The target is TAC, a phage tail assembly chaperone family protein from Pseudomonas.

Target sequence: MELNIKSLDAAGAFVGLPVKKDIEWFSGGKKQKATVYIRLDSFQEMNRRWEDQGRGVDVFASRIAHGTCKKDGSPVFTVEDVLGTGATGRGPLCAQLTLALLDALNEVNGIKQDEAEKK

Starting minibinder sequence: DLEELLREGLEAGDPYDKLNVYLIEAYYKDLIDVLREIERSGEEVSEEDREYIEFLMEKISRLVSRLRRRVRRRRRRRREEQ

Computed backbone of the complex, before any changes:
């Protein structure tokens, strides 16, 4: 195809808006529920992960911080929030929430990758 | 066989498959730990424990199915390229 915006758009070359995902996890002996928005993988998101890796930041914490957002696209977490290393005095995210977020990230981006391959 | 599926997931070098394997192993460990604690305590299984076990089993099942589909697609692509 000729490289132009219209051809690229038709070919699915542009990353869509964040995807709404309902997540569940257990804490305090009870099932917890939340809604999160998952950014689709793009060069910008991959670059943020590489920058964090270059500084020795945990790969999973980086995926959560850069891959999740609010409905308006603003961040939910910094890497420091996930790891509990910021100035707030809060500990890290609990393990069950961390797993639920990673599951959601992988599900959304894995499904989108599979859909693109079918086209 | 679950062990072979997990090994194939790791060997692919794909970050999505590696994370999928990690999640399966983490949830599976949690399931085994809760079952062992119930057995060790000798106490009746609480509704909270039952609900947690069902949650873990469902998560593991979904993750295994996801990994299996991706491994099968990868195997198919390799055959078509040969």

All structures and outcomes described here are computed predictions, not laboratory measurements.

The first mutant alters the binder's second helix, with aspartate in place of Leu19, tryptophan in place of Leu23 and glutamate in place of Asp30. Leu19 rests on target Phe60, Leu102 and Asn106, Leu23 on target Leu99, Leu102 and Asp103, and Asp30 hydrogen-bonds to target Gln96. The mutant ranks far lower than its parent, the starting design, and has no reliable pose. A buried charge or an oversized ring could each disrupt this largely hydrophobic patch.

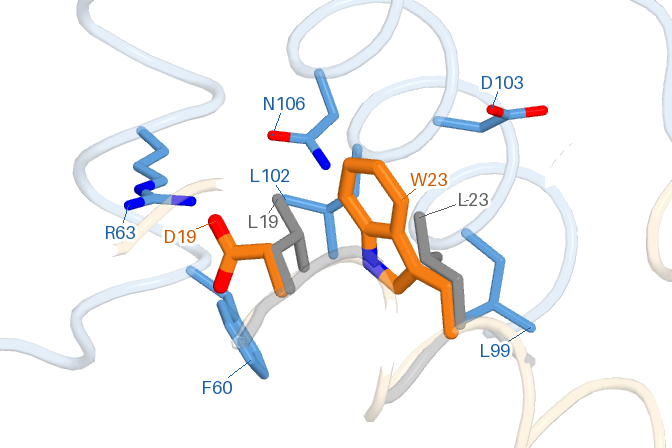
Tryptophan at 23 and aspartate at 19, laid onto the parent's pose near target Phe60, Leu99 and Leu102, with old side chains gray, new ones orange and target residues blue. Dashes in these pictures mark polar contacts in a single prediction; the discussion ignores those that don't recur across predictions.

The next mutant has phenylalanine in place of Leu23, serine in place of Ala26 and methionine in place of Tyr27. All three original binder residues touch target Leu99. The modelled interface deteriorates sharply, leaving no dependable placement. Reshaping the surface around Leu99 probably spoils the fit, though no single substitution can be blamed.

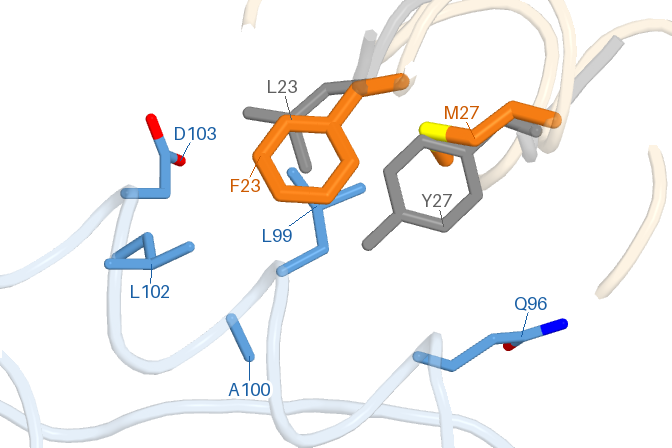
Phenylalanine at 23 and methionine at 27, near target Leu99, Leu102 and Asp103.

Another combines lysine in place of Tyr16, tryptophan in place of Leu19 and leucine in place of Tyr52. Binder Tyr16, near Leu19, hydrogen-bonds to target Asp41 and Asn106 and touches Asn109; Tyr52, on the third helix, lies on target Phe26 and hydrogen-bonds to Gln96. This mutant ranks far lower. Lys16 turns to target Phe43, Gly110 and Gln113, Trp19 reaches Trp50 and Arg63, and Leu52 keeps only Phe26. Binder Leu23 loses target Leu99, suggesting that the helix is displaced.

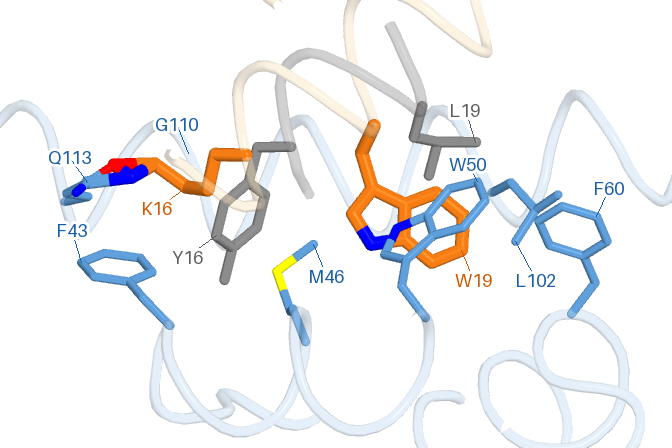
Lysine at 16 and tryptophan at 19, with target Phe43, Trp50, Phe60 and Gln113.

Leucine in place of Tyr22 changes a binder residue that leans on target Phe60. The ranking is about level, and the parent stays. Leucine keeps the contact, so an aromatic ring seems unnecessary here.

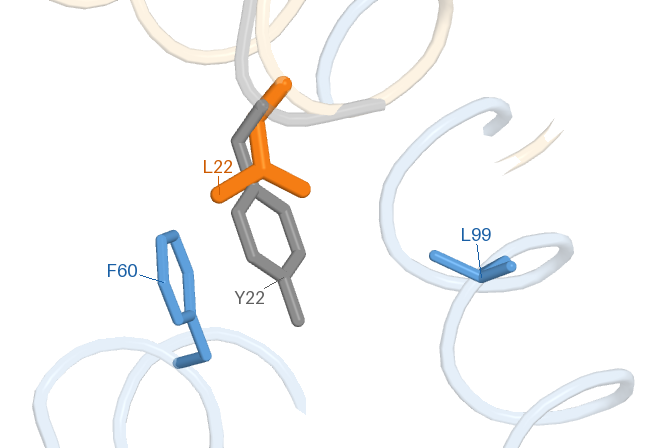
Leucine at 22, beside target Phe60 and Leu99.

Lysine in place of Glu51 reverses a charge on the binder's third helix, where it meets Phe26 on a target strand. The mutant ranks lower. Lys51 still touches Phe26, and binder Asp14 and Glu48 pick up target Gln113 and Gly29, but Asp30 loses its hydrogen bond to target Gln96. Repulsion from the target's nearby Lys31 may contribute.

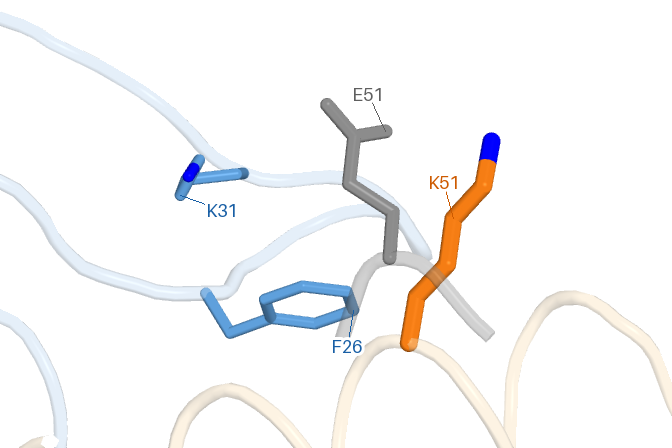
Lysine at 51, with target Phe26 and Lys31.

With methionine in place of Leu19, the binder brings a longer, flexible chain to target Phe60, Leu102 and Asn106. The modelled interface holds steady, and the parent is kept. Methionine preserves these contacts, presumably by bending into the same space.

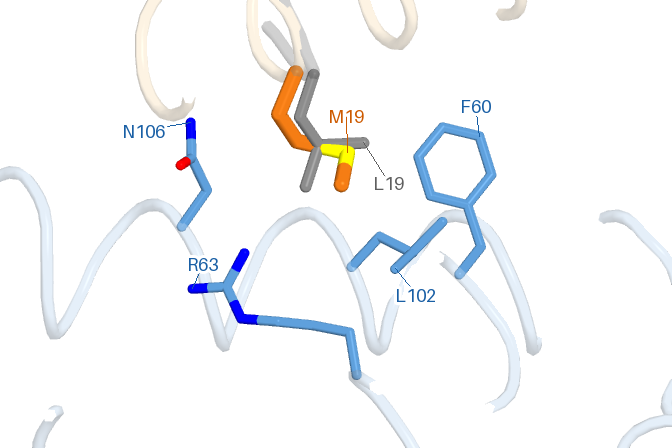
Methionine at 19, among target Phe60, Leu102 and Asn106.

Phenylalanine in place of Leu19 presents a ring to the same target residues. Here the modelled interface deteriorates greatly. Phe19 touches target Phe60 and Arg63 but loses Leu102 and Asn106. The site appears to accept aliphatic chains while leaving too little room for a rigid ring, which also fits the earlier tryptophan mutant.

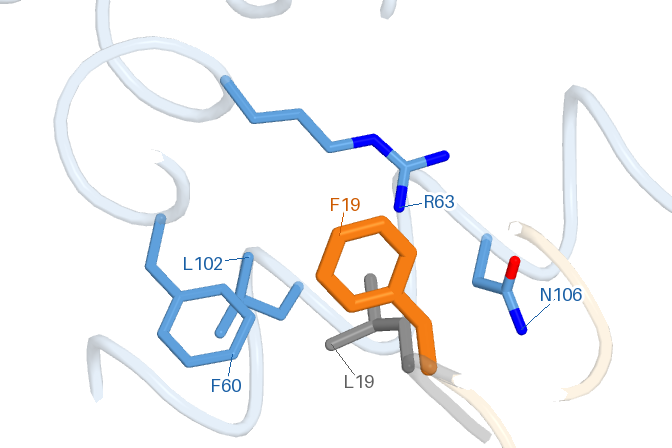
Phenylalanine at 19, with target Phe60, Arg63, Leu102 and Asn106.

Arginine in place of Phe55 alters a third-helix residue lying against target Glu24 and Phe26. The mutant ranks far lower and finds no convincing pose. Although arginine could in principle pair with Glu24, the nonpolar ring's cover of this strand probably matters more.

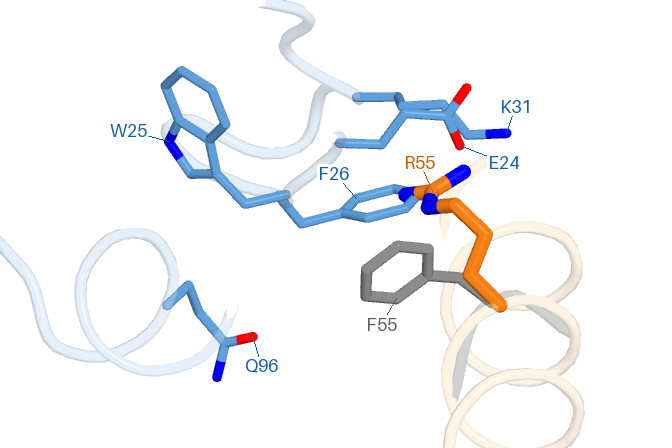
Arginine at 55, laid onto the parent's pose beside target Glu24, Trp25 and Phe26.

The following mutant carries asparagine in place of Tyr16, asparagine in place of Glu51 and aspartate in place of Phe55. The first position faces target Asp41, Asn106 and Asn109, and the others face target Phe26. A large fall in rank follows, with no trustworthy pose. Short polar chains likely strip packing from two separate patches, and Asp55 may also repel target Glu24.

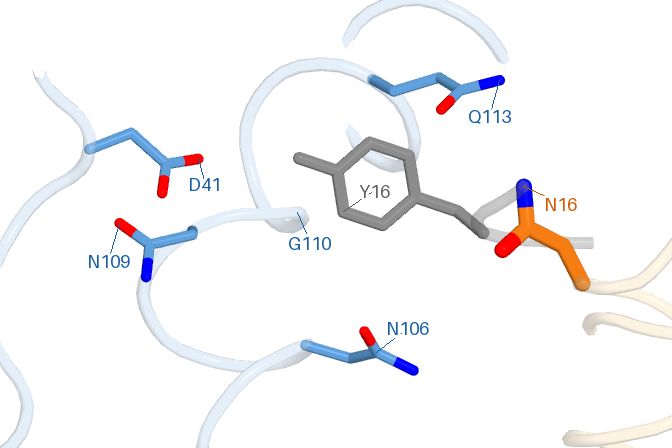
Asparagine at 16, near target Asp41, Asn106 and Asn109.

Phenylalanine in place of Tyr52 removes the hydroxyl from a binder ring that touches target Phe26 and hydrogen-bonds to Gln96. The modelled interface improves, and this mutant becomes the parent. Phe52 packs against both target residues, so the site may prefer a nonpolar ring to a partly buried hydroxyl. Binder Asp14 and Glu48 also reach target Gln113 and Gly29, but they did so in the lower-ranked Lys51 mutant too, and are unlikely to explain the gain alone.

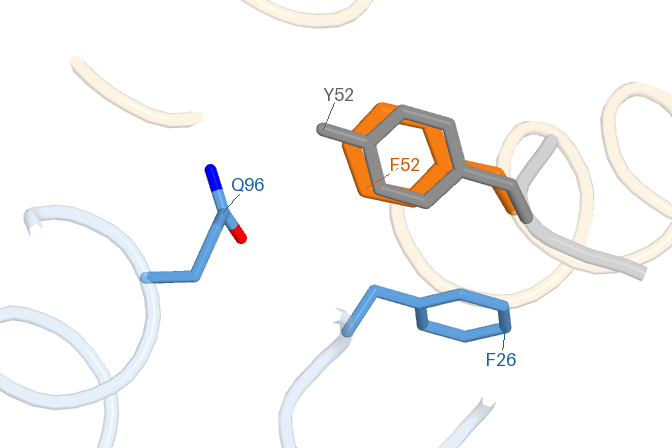
Phenylalanine at 52, with target Phe26 and Gln96.

Next come phenylalanine in place of Tyr22, isoleucine in place of Leu63 and alanine in place of Arg79. Tyr22 touches target Phe60, Leu63 only grazes target Asp103, and Arg79 has no lasting partner. The mutant ranks about the same and is set aside. Phe22 adds target Leu99, Ile63 settles against Asp103, and binder Asn20 and Phe55 gain target Asn106 and Trp25, while Glu48 loses Gly29. Extra contacts need not raise the rank.

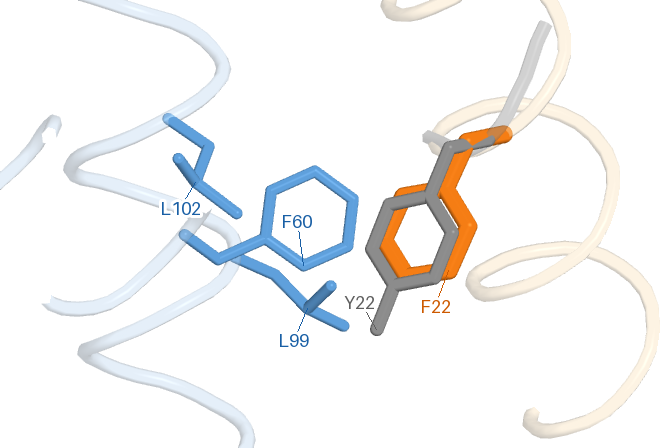
Phenylalanine at 22, near target Phe60, Leu99 and Leu102.

Lysine in place of Tyr28 changes a second-helix residue without steady contact with the target. The ranking is essentially unchanged, as is the parent. Lysine makes no contact either, consistent with a position outside the interface.

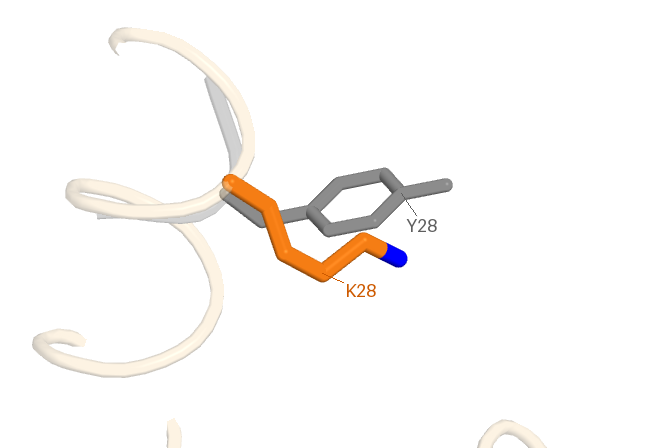
Lysine at 28, with no target residue close enough to be drawn.

Methionine in place of Arg73 alters a third-helix residue that forms a salt bridge with target Asp114. This mutant stays level with the parent and is not adopted. Met73 leaves the target, but binder Arg69 takes up the salt bridge, which may compensate.

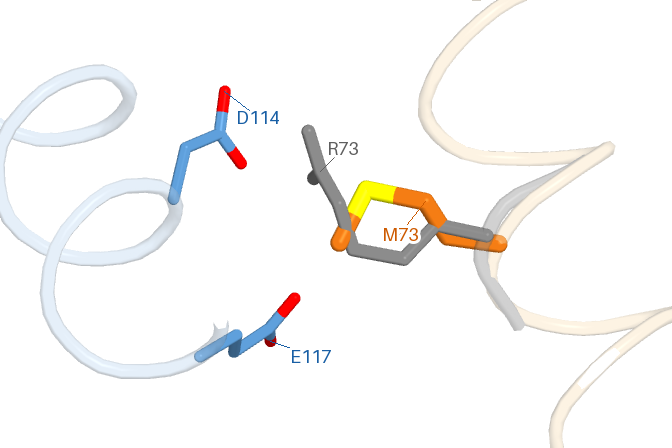
Methionine at 73, near target Asp114 and Glu117.

Aspartate in place of Tyr27 changes one of the binder side chains covering target Leu99. The modelled interface deteriorates severely, and no pose is well supported. A short, charged chain probably cannot shield the leucine and is costly to bury against it.

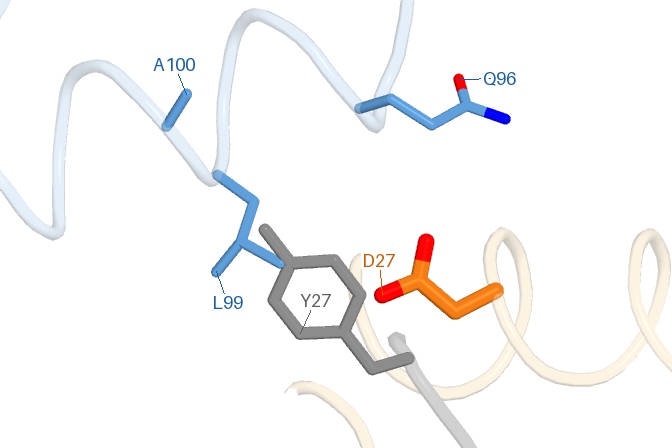
Aspartate at 27, near target Gln96, Leu99 and Ala100.

A further mutant has methionine in place of Tyr27, methionine in place of Asp30 and phenylalanine in place of Glu48, binder residues that meet target Leu99, Gln96 and Gly29 respectively. It ranks far lower. Met27 leaves Leu99 and merely brushes target Asp103, Met30 lies on Gln96 and Leu99 without the hydrogen bond, and Phe48 touches target Phe26. Distant binder Tyr16 loses target Asn106 and Gly110, suggesting that the whole binder shifts.

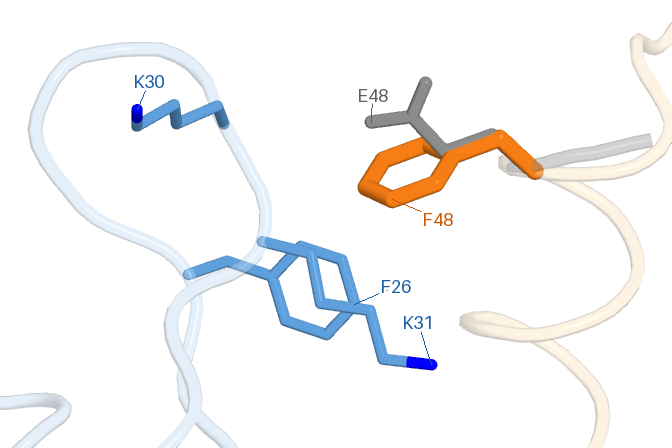
Phenylalanine at 48 near target Phe26, Lys30 and Lys31, with the old binder laid onto the new pose.

Methionine in place of Leu19 now joins serine in place of Asn20 and isoleucine in place of Leu63. Leu19 sits against target Phe60, Leu102 and Asn106, while Asn20 and Leu63 only skim target Asn106 and Asp103. The modelled interface improves, and all three substitutions pass into the new parent. Met19 keeps the leucine's contacts, Ser20 hydrogen-bonds to Asn106, and Ile63 packs against Asp103. Binder Phe55 also gains target Trp25, and Arg70 bonds to the backbone of target Gly110. Met19 and Ile63 each appeared earlier without benefit, so the serine or the combination may be responsible, but serine is never tested alone.

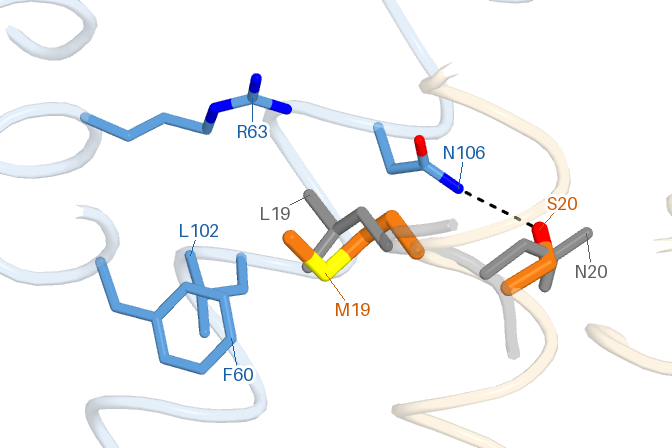
Methionine at 19 and serine at 20, with target Phe60, Leu102 and Asn106.

Methionine in place of Arg73, the partner of target Asp114, is tried on this parent. The rank scarcely moves, and arginine is retained. Met73 touches Asp114 without a salt bridge, again suggesting that this charge pair is dispensable.

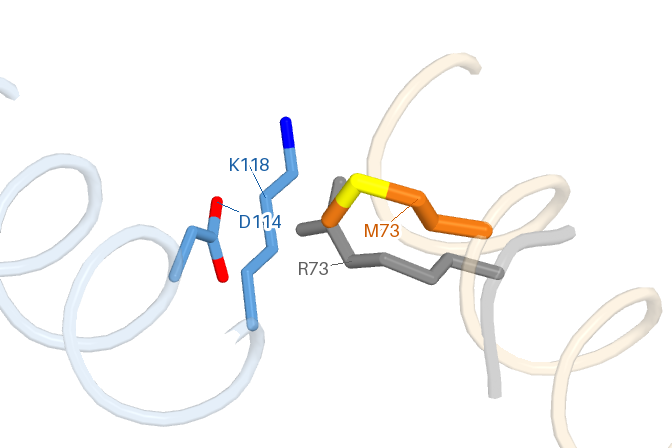
Methionine at 73, near target Asp114 and Lys118.

Another mutant has asparagine in place of Asp14, methionine in place of Tyr16 and tryptophan in place of Phe52. Asp14, in a binder loop, grazes target Gln113; Tyr16 bonds to target Asp41 and Asn106; Phe52 rests on target Phe26 and Gln96. The mutant ranks lower. Asn14 and Trp52 keep their partners, but Met16 loses the Asp41 bond, binder Phe55 and Glu48 lose target Trp25 and Gly29, and Arg66 loses its salt bridge to target Glu107. Either the missing tyrosine or the larger ring could be at fault.

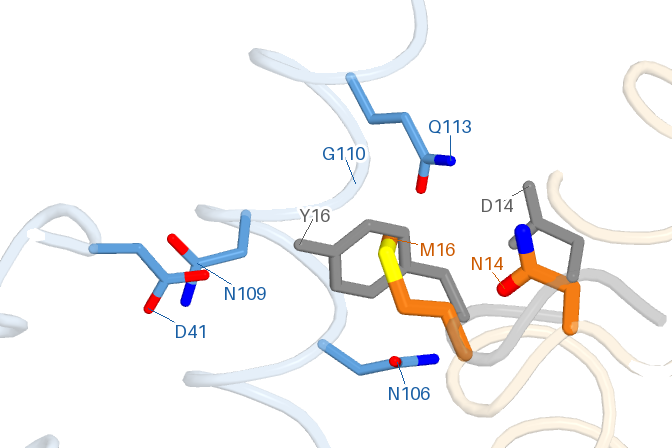
Methionine at 16 and asparagine at 14, near target Asp41, Asn106 and Gln113.

The best design therefore carries Met19, Ser20, Phe52 and Ile63. It ranks far higher than the start, and its interface is predicted with confidence.

Final sequence: DLEELLREGLEAGDPYDKMSVYLIEAYYKDLIDVLREIERSGEEVSEEDREFIEFLMEKISRIVSRLRRRVRRRRRRRREEQ

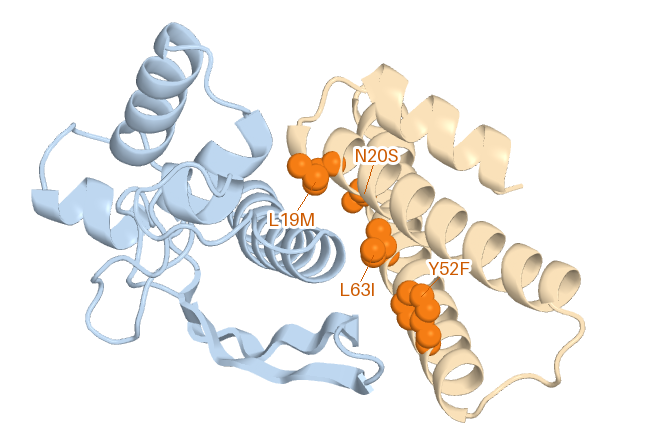
The final complex, with the target pale blue, the binder pale orange and side chains that differ from the start as orange spheres.

The predictions favor a closely fitted nonpolar face against target Phe60, Leu99 and Leu102: leucine or methionine at binder position 19, with Leu23, Ala26 and Tyr27 retained, and a hydrophobic chain of flexible choice at 22. At target Phe26, they favor phenylalanine at both 52 and 55, and glutamate over lysine at 51.

Around these patches, the favored design pairs binder Tyr16 with target Asp41 and Asn106, Ser20 with Asn106, and Asp30 with Gln96, and rests Ile63 on Asp103. Binder Lys59, Arg66, Arg70 and Arg77 complement the acidic target residues Asp103, Glu107, Asp114 and Glu117, although their individual worth is untested. Positions 28 and 73 appear tolerant. The predictions argue against rings at 19, charged residues at 27 or 55, and, less certainly because it was changed only in combinations, giving up Tyr16.